The target is the replicative DNA helicase of Aequoribacter fuscus.

Target sequence: MFDEKLLAQIKRDTDMWQSPWHGLKHWSRVMVNGLSLAPETGADVDIIPYFALLHDCCRHDEYEDPLHGPRAASYAKKHRHLIQLDDYQFYLLIRACAGHTHALPGCRASFNDTIATCWDADRLDIGRVGLIVDERYLFTRAAKNRVFDLI

Starting minibinder sequence: DEEERAELLREVRDAAREYQESLRNTDDPSEKQQARQEFLDRLENFLKKLSGPDNPEFIREIDQAKRAGDIRQLIQIAMERL

In silico complex, binder last:
Amino acid sequence: MFDEKLLAQIKRDTDMWQSPWHGLKHWSRVMVNGLSLAPETGADVDIIPYFALLHDCCRHDEYEDPLHGPRAASYAKKHRHLIQLDDYQFYLLIRACAGHTHALPGCRASFNDTIATCWDADRLDIGRVGLIVDERYLFTRAAKNRVFDLI
Amino acid sequence: DEEERAELLREVRDAAREYQESLRNTDDPSEKQQARQEFLDRLENFLKKLSGPDNPEFIREIDQAKRAGDIRQLIQIAMERL
């Protein structure tokens, strides 16, 4: 379901894919969330699976790890040859990865539909660590509506 | 296998892209609902074709998600089972 060559490279470089909180099951749910939001948000459906696979792959632990977003962006750059996106799509992927932990609604990057959708796809999965989705930290109307319907 | 998983992901992306185009091209709620239904139908048909008739539990899950109109659940079935 993910790009097999990139996934294999990630599995060689880290054990994070095994994590019950930030590993492959989380990445799969992020991809499902993102692809299900994209029709309404206008997000680039080619970027979302790469974001889902990469965004947490360089975590050092299961806690805050405030630099894991930038590390994921650097990792993607190192393995650019395994990522079948044009240069603009890749730029968006890098921005989405780098900022996914700390970005707040209203920041300039969140005006891009793809970046906003990637961040919402991730944030909609917060229940995996025992927290409740806070709609104030969601960027797209589609994601906010989904939270309202689930509550 | 790897080729089947790649084809599956491509089909889900293509279906989502088509639905996205349909939504962009209309303001009519009835046409939006039709586009949504066509998206669900496209995913259902693809998954059932890929599964074949010999997997009744998988077909039952598809039918249940389709009856609920649950886009997220239908995509999840695609991503986790095939």
């Amino acid at each position: 379901m993910f790009d097999e060559k990139l996934l294999a490279q990630i599995k060689r470089d880290t054990d994070m894919w095994q994590s019950p909180w930030h590993g492959l099951k989380h990445w799969s749910r992020v991809m499902v969330n993102g692809l299900s939001l994209a029709p309404e948000t206008g997000a680039d459906v080619d970027i979302i699976p790469y974001f889902a696979l990469l965004h947490d792959c360089c975590r050092h632990d299961e806690y805050e790890d405030p630099l894991h977003g930038p590390r994921a962006a650097s990792y993607a750059k190192k393995h650019r040859h395994l990522i079948q996106l044009d240069d603009y799509q890749f730029y968006l992927l890098i921005r989405a990865c780098a900022g996914h932990t700390h970005a707040l609604p209203g920041c300039r990057a969140s005006f891009n539909d793809t970046i906003a959708t990637c961040w919402d796809a991730d944030r909609l999965d917060i229940g995996r660590v025992g927290l409740i989705v806070d709609e104030r930290y969601l960027f797209t109307r589609a994601a906010k509506n989904r939270v309202f319907d689930l509550i | 296998d790897e080729e089947e998983r790649a084809e599956l992901l491509r089909e889900v992306r293509d279906a989502a892209r088509e639905y996205q185009e349909s939504l962009r091209n209309t303001d009519d709620p009835s046409e939006k609902q039709q586009a949504r239904q066509e998206f669900l139908d496209r995913l259902e048909n693809f998954l059932k074709k890929l599964s074949g008739p010999d997997n009744p539990e998988f077909i039952r899950e598809i039918d249940q998600a389709k009856r609920a109109g649950d886009i997220r659940q239908l995509i999840q079935i695609a991503m986790e089972r095939l």

All structures and binding changes described here are computed predictions, not experimental observations.

## Mutant 1

The binder takes D1->S, R13->L, L23->I and I71->V. D1 makes no lasting contact. R13 touches target V45 and forms a salt bridge with D46, L23 rests on target P39 and E40, and I71 meets target S36. Given these mutations, the model would expect binding that is greatly diminished, so the starting design remains the baseline. L13 reaches target L35 and V45 but cannot pair with D46, while I23 keeps only P39. The lost charge pair may contribute, though no mutation is tested alone.

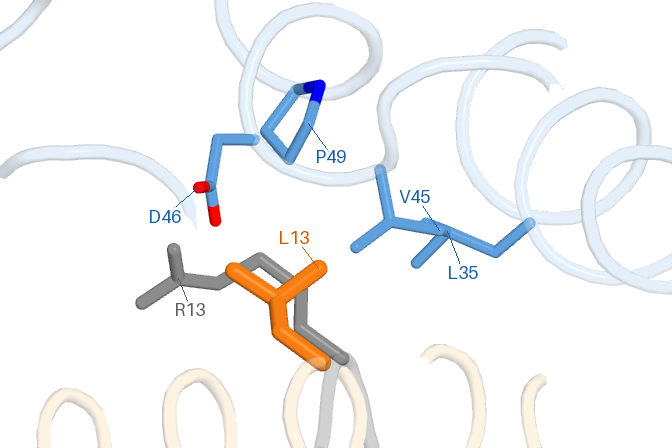
R13->L, with the old side chain gray, the new one orange, and target L35, V45, D46 and P49 blue. The close-ups each come from a single predicted structure, whose polar contacts are dashed; the text goes by what most predictions agree on, which may be fewer bonds.

## Mutant 2

R5->K and L9->F alter helix 1, where R5 touches target M1 and pairs with E4, and L9 lies against target P49. This variant probably binds much worse, according to the model. It has no reliably predicted placement on the target, so contacts cannot explain the result.

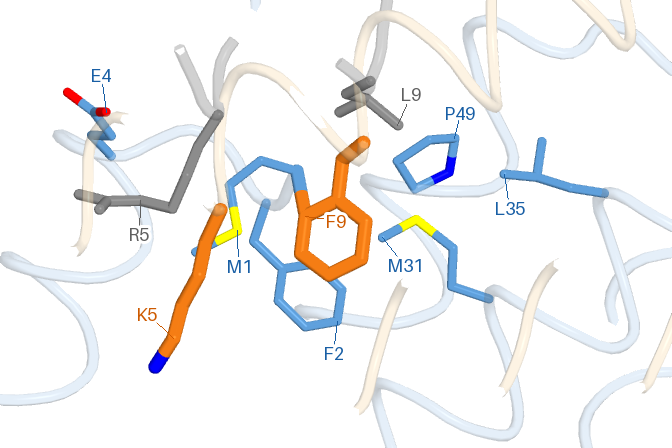
L9->F and R5->K, with target M1, F2, E4, M31, L35 and P49.

## Mutant 3

V12->L changes a residue that grazes target L35. R72->V removes a helix 4 arginine that touches target V32 and S36, hydrogen-bonds to N33 and sits near the like-charged R146. With both present, the binder's hold is predicted to loosen. The binder docks differently, with L12 on target F2 and V72 on target S28, R29 and V32, an arrangement that presumably fits less well.

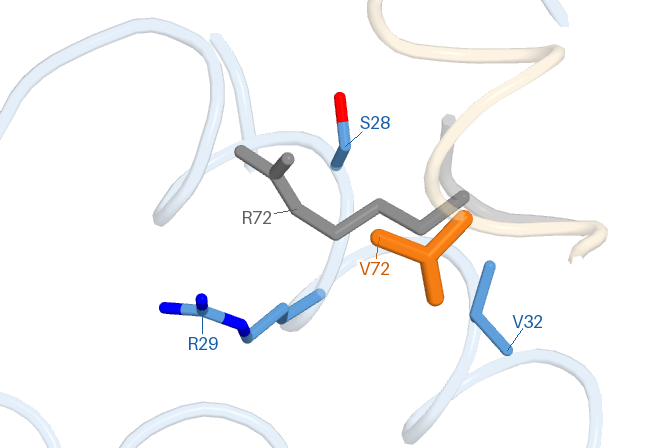
R72->V with target S28, R29 and V32, the old binder overlaid on the new pose.

## Mutant 4

This mutant combines R5->W, L9->R, R17->Y and I75->F. R5 and L9 contact target M1, E4 and P49, R17 touches target V45 and pairs with D46, and I75 sits against target V32, L35 and S36. The variant is predicted to bind far less avidly than the baseline. No dependable pose emerges. Losing two salt bridges while putting charge and bulk at nonpolar contacts could be responsible.

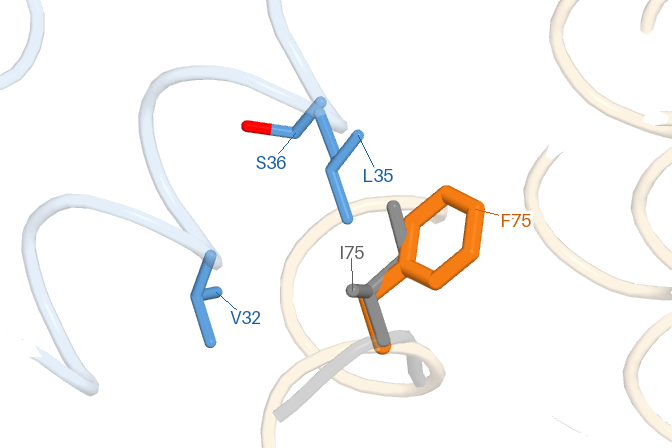
I75->F with target V32, L35 and S36, the variant overlaid on the earlier pose.

## Mutant 5

R13->Y replaces a partner of target V45 and D46, and A16->G removes a methyl group that brushes target L35, P39 and V45. Given this pair, the model would expect sharply diminished binding. The binder cannot be placed with confidence, but tyrosine cannot form the salt bridge, and glycine may destabilize helix 1.

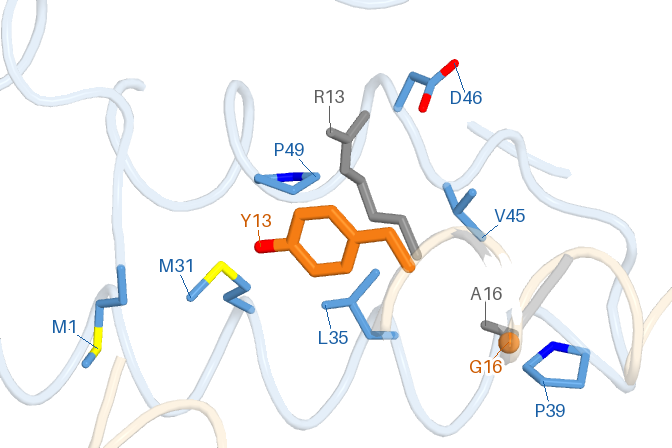
R13->Y and A16->G overlaid on the earlier pose, with target residues including L35, P39, V45 and D46.

## Mutant 6

A16->I enlarges the alanine that only skims target L35, P39 and V45, while L82->N changes the binder's last residue, which has no stable contact. The model suggests that this variant probably binds better, and it becomes the baseline. I16 nestles against target L35, A38, P39 and V45, although the binder's R5 salt bridge and L9 contact with target P49 drop out. N82 stays unengaged, so filling this nonpolar patch is the likelier explanation.

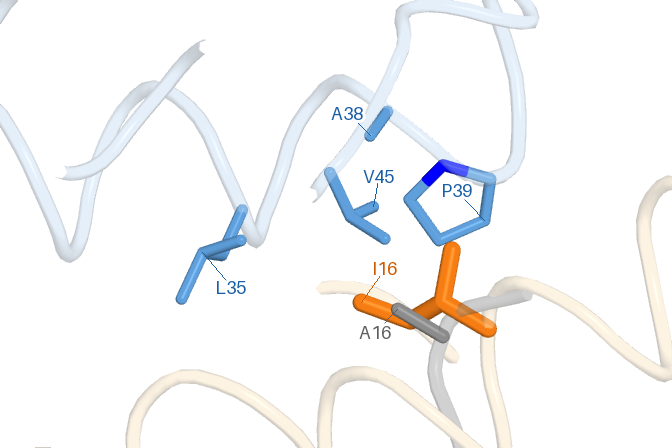
A16->I, with target L35, A38, P39 and V45.

## Mutant 7

The mutations are R5->Y and Q20->I. R5 touches target M1, while Q20 lies against target G42 and hydrogen-bonds to the backbone of A38 and A43. Provided both are present, the binder's hold is expected to loosen. Y5 keeps M1 and I20 keeps G42, but isoleucine cannot make glutamine's hydrogen bonds. A new one from binder R24 to the target G42 backbone apparently does not compensate.

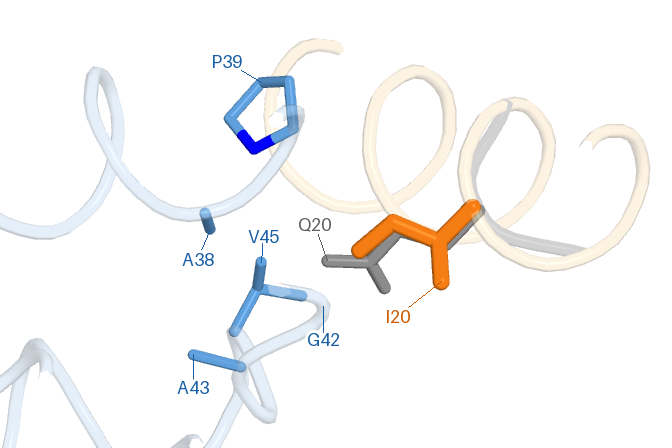
Q20->I, with target A38, P39, G42, A43 and V45.

## Mutant 8

Q20->I again replaces the backbone-binding glutamine, now with Q76->L at a helix 4 position that grazes target V32 and S36. In the model, this variant binds far less avidly than the baseline. The pose shifts, putting I20 on target L35, P39, V45 and L150, and L76 on target S28, R29 and V32. The directional hydrogen bonds of Q20 may help set the binder's position.

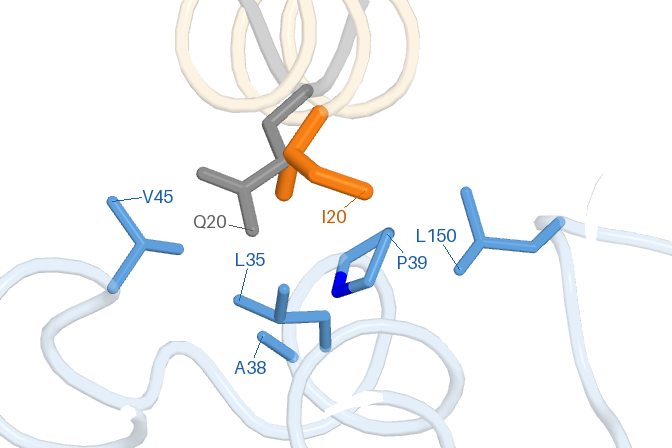
Q20->I with target L35, A38, P39, V45 and L150, the old binder overlaid on the new pose.

## Mutant 9

Here E2->D, R13->Y, Q20->M and R72->Q come together. In the baseline, E2 lies near target E4, R13 touches target V45, Q20 bonds to the target backbone, and R72 meets target S36 and R146. Given these changes, the model would expect much weaker binding. Q72 gains hydrogen bonds to target N33 and R146, but M20 makes none, Y13 turns to target L35 and P49, and binder I16 loses target A38, P39 and V45. The disruption along helix 1 plausibly outweighs the gain.

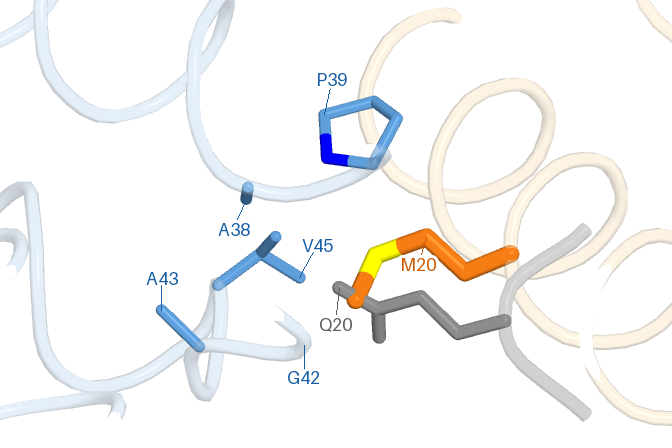
Q20->M, with target A38, P39, G42, A43 and V45.

## Mutant 10

R72->G and I75->V shrink two helix 4 residues. R72 touches target S36 and the like-charged R146, and I75 touches target L35, S36 and P39. The prediction is that this variant probably binds better, and both mutations join the baseline. G72 only grazes S36, V75 keeps L35 and S36, and binder E80 now reaches target V32. Less charge repulsion or a closer fit of the helix could explain the gain.

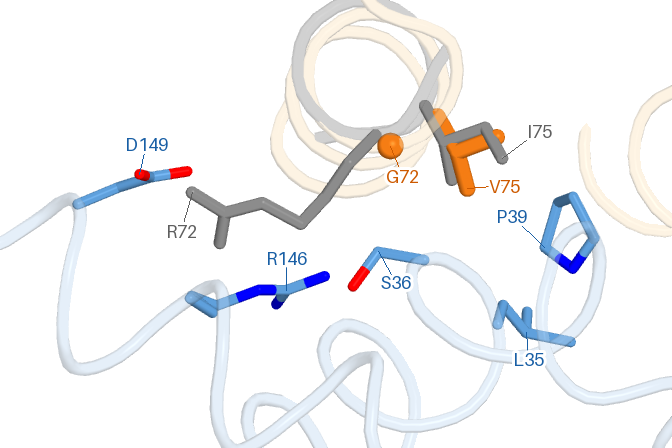
I75->V and R72->G, with target L35, S36, P39, R146 and D149.

## Mutant 11

G72->N and V75->N change the same positions, where G72 skims target S36 and V75 rests on target L35 and S36. With both asparagines present, the binder's hold is predicted to loosen greatly. No trustworthy pose is found. A polar amide probably suits target L35 poorly, and asparagine is a weak helix former.

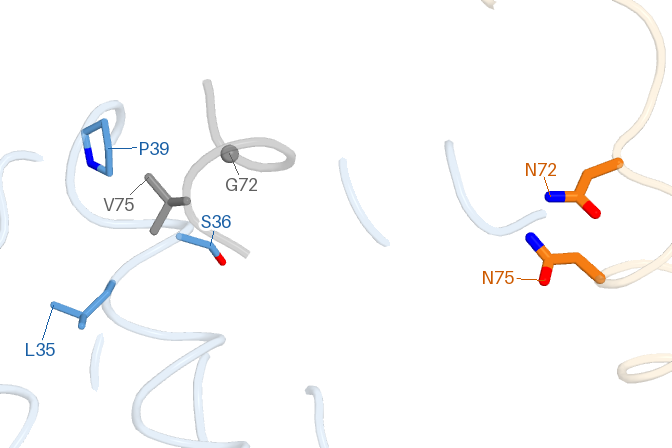
V75->N and G72->N overlaid on the earlier pose, with target L35, S36 and P39.

## Mutant 12

Q76->R changes a residue lying on target V32, and R81->Q changes one with no lasting contact. The variant is expected to bind about as well as the baseline, and is not carried forward. R76 keeps V32 and adds hydrogen bonds to target N33 and S36, but it also approaches the positive target R146. These effects may cancel.

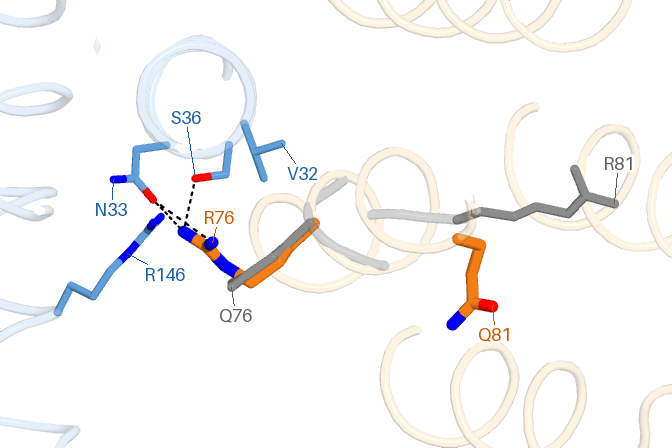
Q76->R and R81->Q, with target V32, N33, S36 and R146.

## Mutant 13

R5->K and R13->Y replace two arginines, the first on target M1 and the second on target V45 and D46. Given both, the model would expect diminished binding. K5 makes no stable contact, Y13 touches target L35 and V45 without the salt bridge, and binder E80 leaves target V32. The added nonpolar contact seems not to repay these losses.

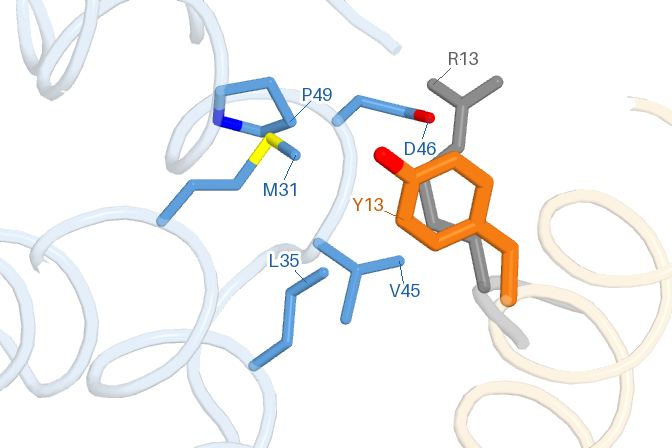
R13->Y, with target M31, L35, V45, D46 and P49.

## Mutant 14

Q20->M replaces the hydrogen-bond partner of target A38 and A43, and E80->R reverses a charge resting on target V32. This variant probably binds much worse, by the model's estimate. M20 retains only target G42, and R80 has no steady partner. Methionine resembles glutamine in size, which suggests that the amide matters, though E80->R may share the blame.

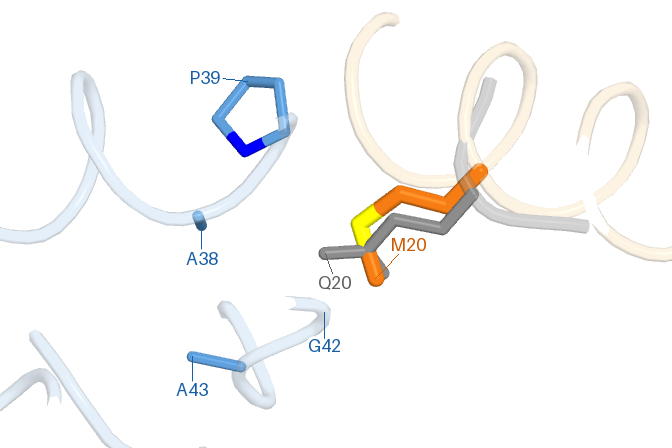
Q20->M, with target A38, P39, G42 and A43.

## Mutant 15

The binder receives E4->L, R13->L, L47->I and Q76->R. Its E4 and L47 have no lasting target contacts, R13 engages target V45 and D46, and Q76 touches target V32. Provided all four are present, the modelled hold loosens. L13 trades the salt bridge for contact with target L35, R76 nears target R146, and binder E80 loses V32. Since Q76->R looks tolerated in mutant 12, R13->L is the main suspect.

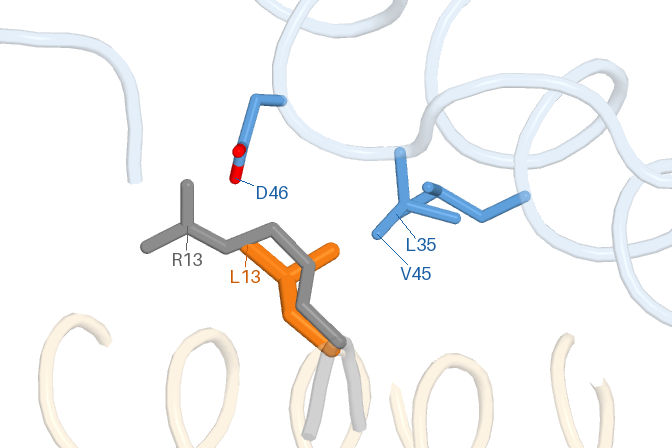
R13->L, with target L35, V45 and D46.

## Mutant 16

L9->K and M79->L alter two residues that touch target M1, with M79 also covering target V32 and L35. The variant is predicted to bind far less avidly than the baseline. K9 lies against target M1 and M31, L79 loses M1, and binder R13 no longer pairs with target D46. A charge among methionines is probably unfavorable, as is the broken salt bridge.

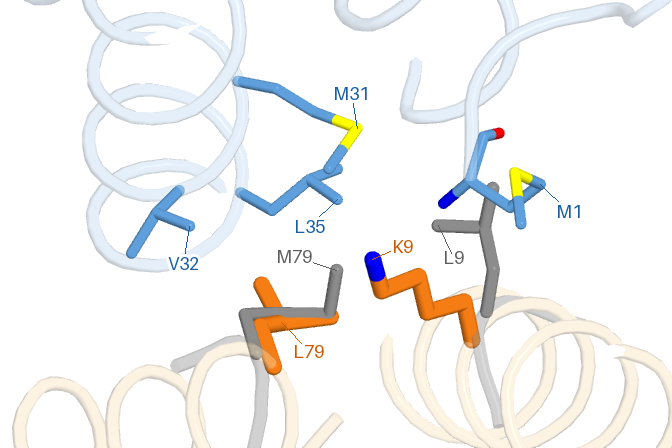
M79->L and L9->K, with target M1, M31, V32 and L35.

## Mutant 17

L9->F enlarges the residue on target M1, and Q20->L replaces the glutamine bonded to target A38 and A43. Given these mutations, the model would expect greatly diminished binding. F9 spreads over target M1, M31, L35 and P49, while L20 touches target P39 and G42 without hydrogen bonds. Binder Q76 and M79 also lose contacts. The earlier Q20 replacements point to the missing hydrogen bonds as a likely cause.

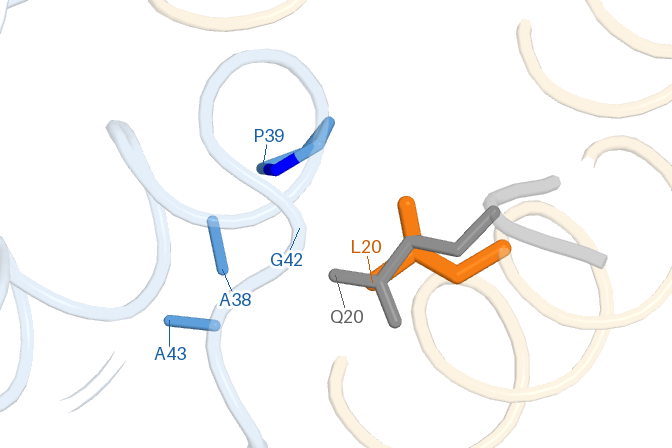
Q20->L, with target A38, P39, G42 and A43.

## Mutant 18

L9->F now comes with Y19->F, K32->R and I71->V. L9 touches target M1, Y19 and I71 both meet target P39, and binder K32 has no stable contact. The model indicates that this variant probably binds better, and it becomes the baseline. F9 again covers target M1, M31, L35 and P49, this time with binder Q20 intact. F19 keeps P39, V71 touches P39 and target E40, and binder R36 gains a salt bridge to E40. Broader nonpolar packing and the new charge pair may both help.

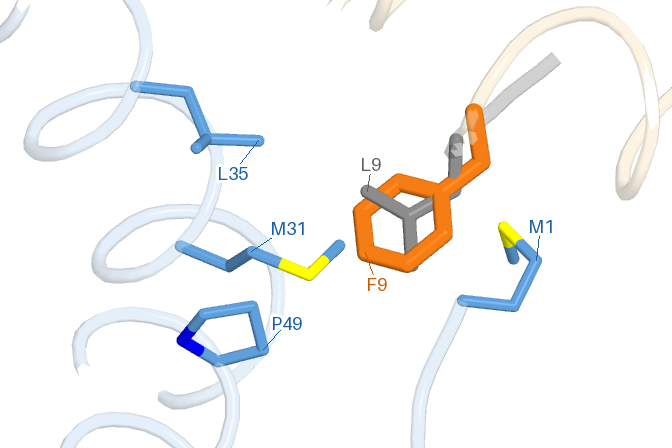
L9->F, with target M1, M31, L35 and P49.

## Mutant 19

A6->R in helix 1 and A68->N in helix 3 replace alanines with no lasting target contact. With both present, the binder's hold is predicted to stay about the same, and the baseline is kept. R6 touches target M1 and pairs with target E4, while N68 stays unengaged. A salt bridge here may be too exposed to water to add much.

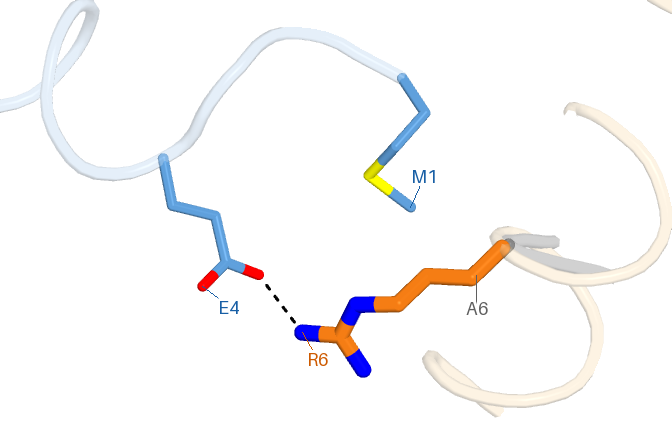
A6->R, with target M1 and E4.

## Best design

Mutant 18 is the best design overall, with a confidently modelled interface and far better predicted binding than the start. It carries L9->F, A16->I, Y19->F, K32->R, I71->V, R72->G, I75->V and L82->N.

Final sequence: DEEERAELFREVRDAIREFQESLRNTDDPSERQQARQEFLDRLENFLKKLSGPDNPEFIREIDQAKRAGDVGQLVQIAMERN

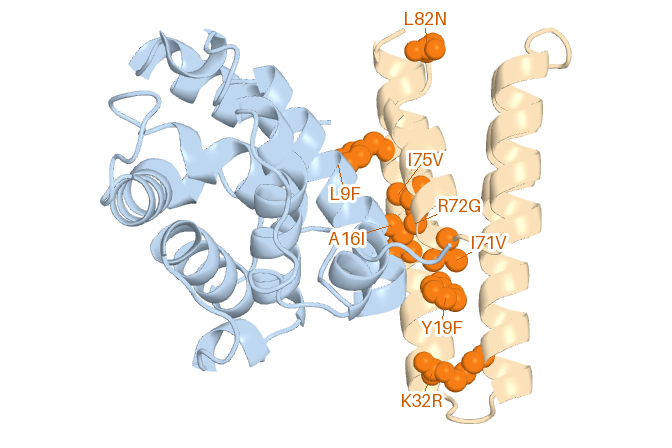
The final complex, with the target pale blue, the binder pale orange, and side chains that differ from the start as orange spheres.

## What this target wants

The predictions favor nonpolar coverage of the target helix running from M31 to P39 and its surroundings. On binder helix 1, this means an aromatic F9 against target M1, M31, L35 and P49, a branched I16 against target L35, A38, P39 and V45, and F19 on target P39. On helix 4, they favor compact V71 and V75, a small residue at 72, and M79 over target V32 and L35, with Q76 and E80 also resting on V32.

They also favor specific polar partners around that surface: Q20 for the backbone of target A38 and A43, R13 and R17 for target D46, and R36 for target E40.

Every mutant that replaces R13 or Q20 has weaker predicted binding, even when it gains nonpolar contacts. Replacing R5 also always accompanies a predicted loss, though its contacts explain this less clearly. The predictions further argue against positive charge at 9, glycine at 16, and asparagine or phenylalanine at 75, and show no benefit from placing arginine near target R146. Since every mutant carries several changes, these single-position preferences remain inferences.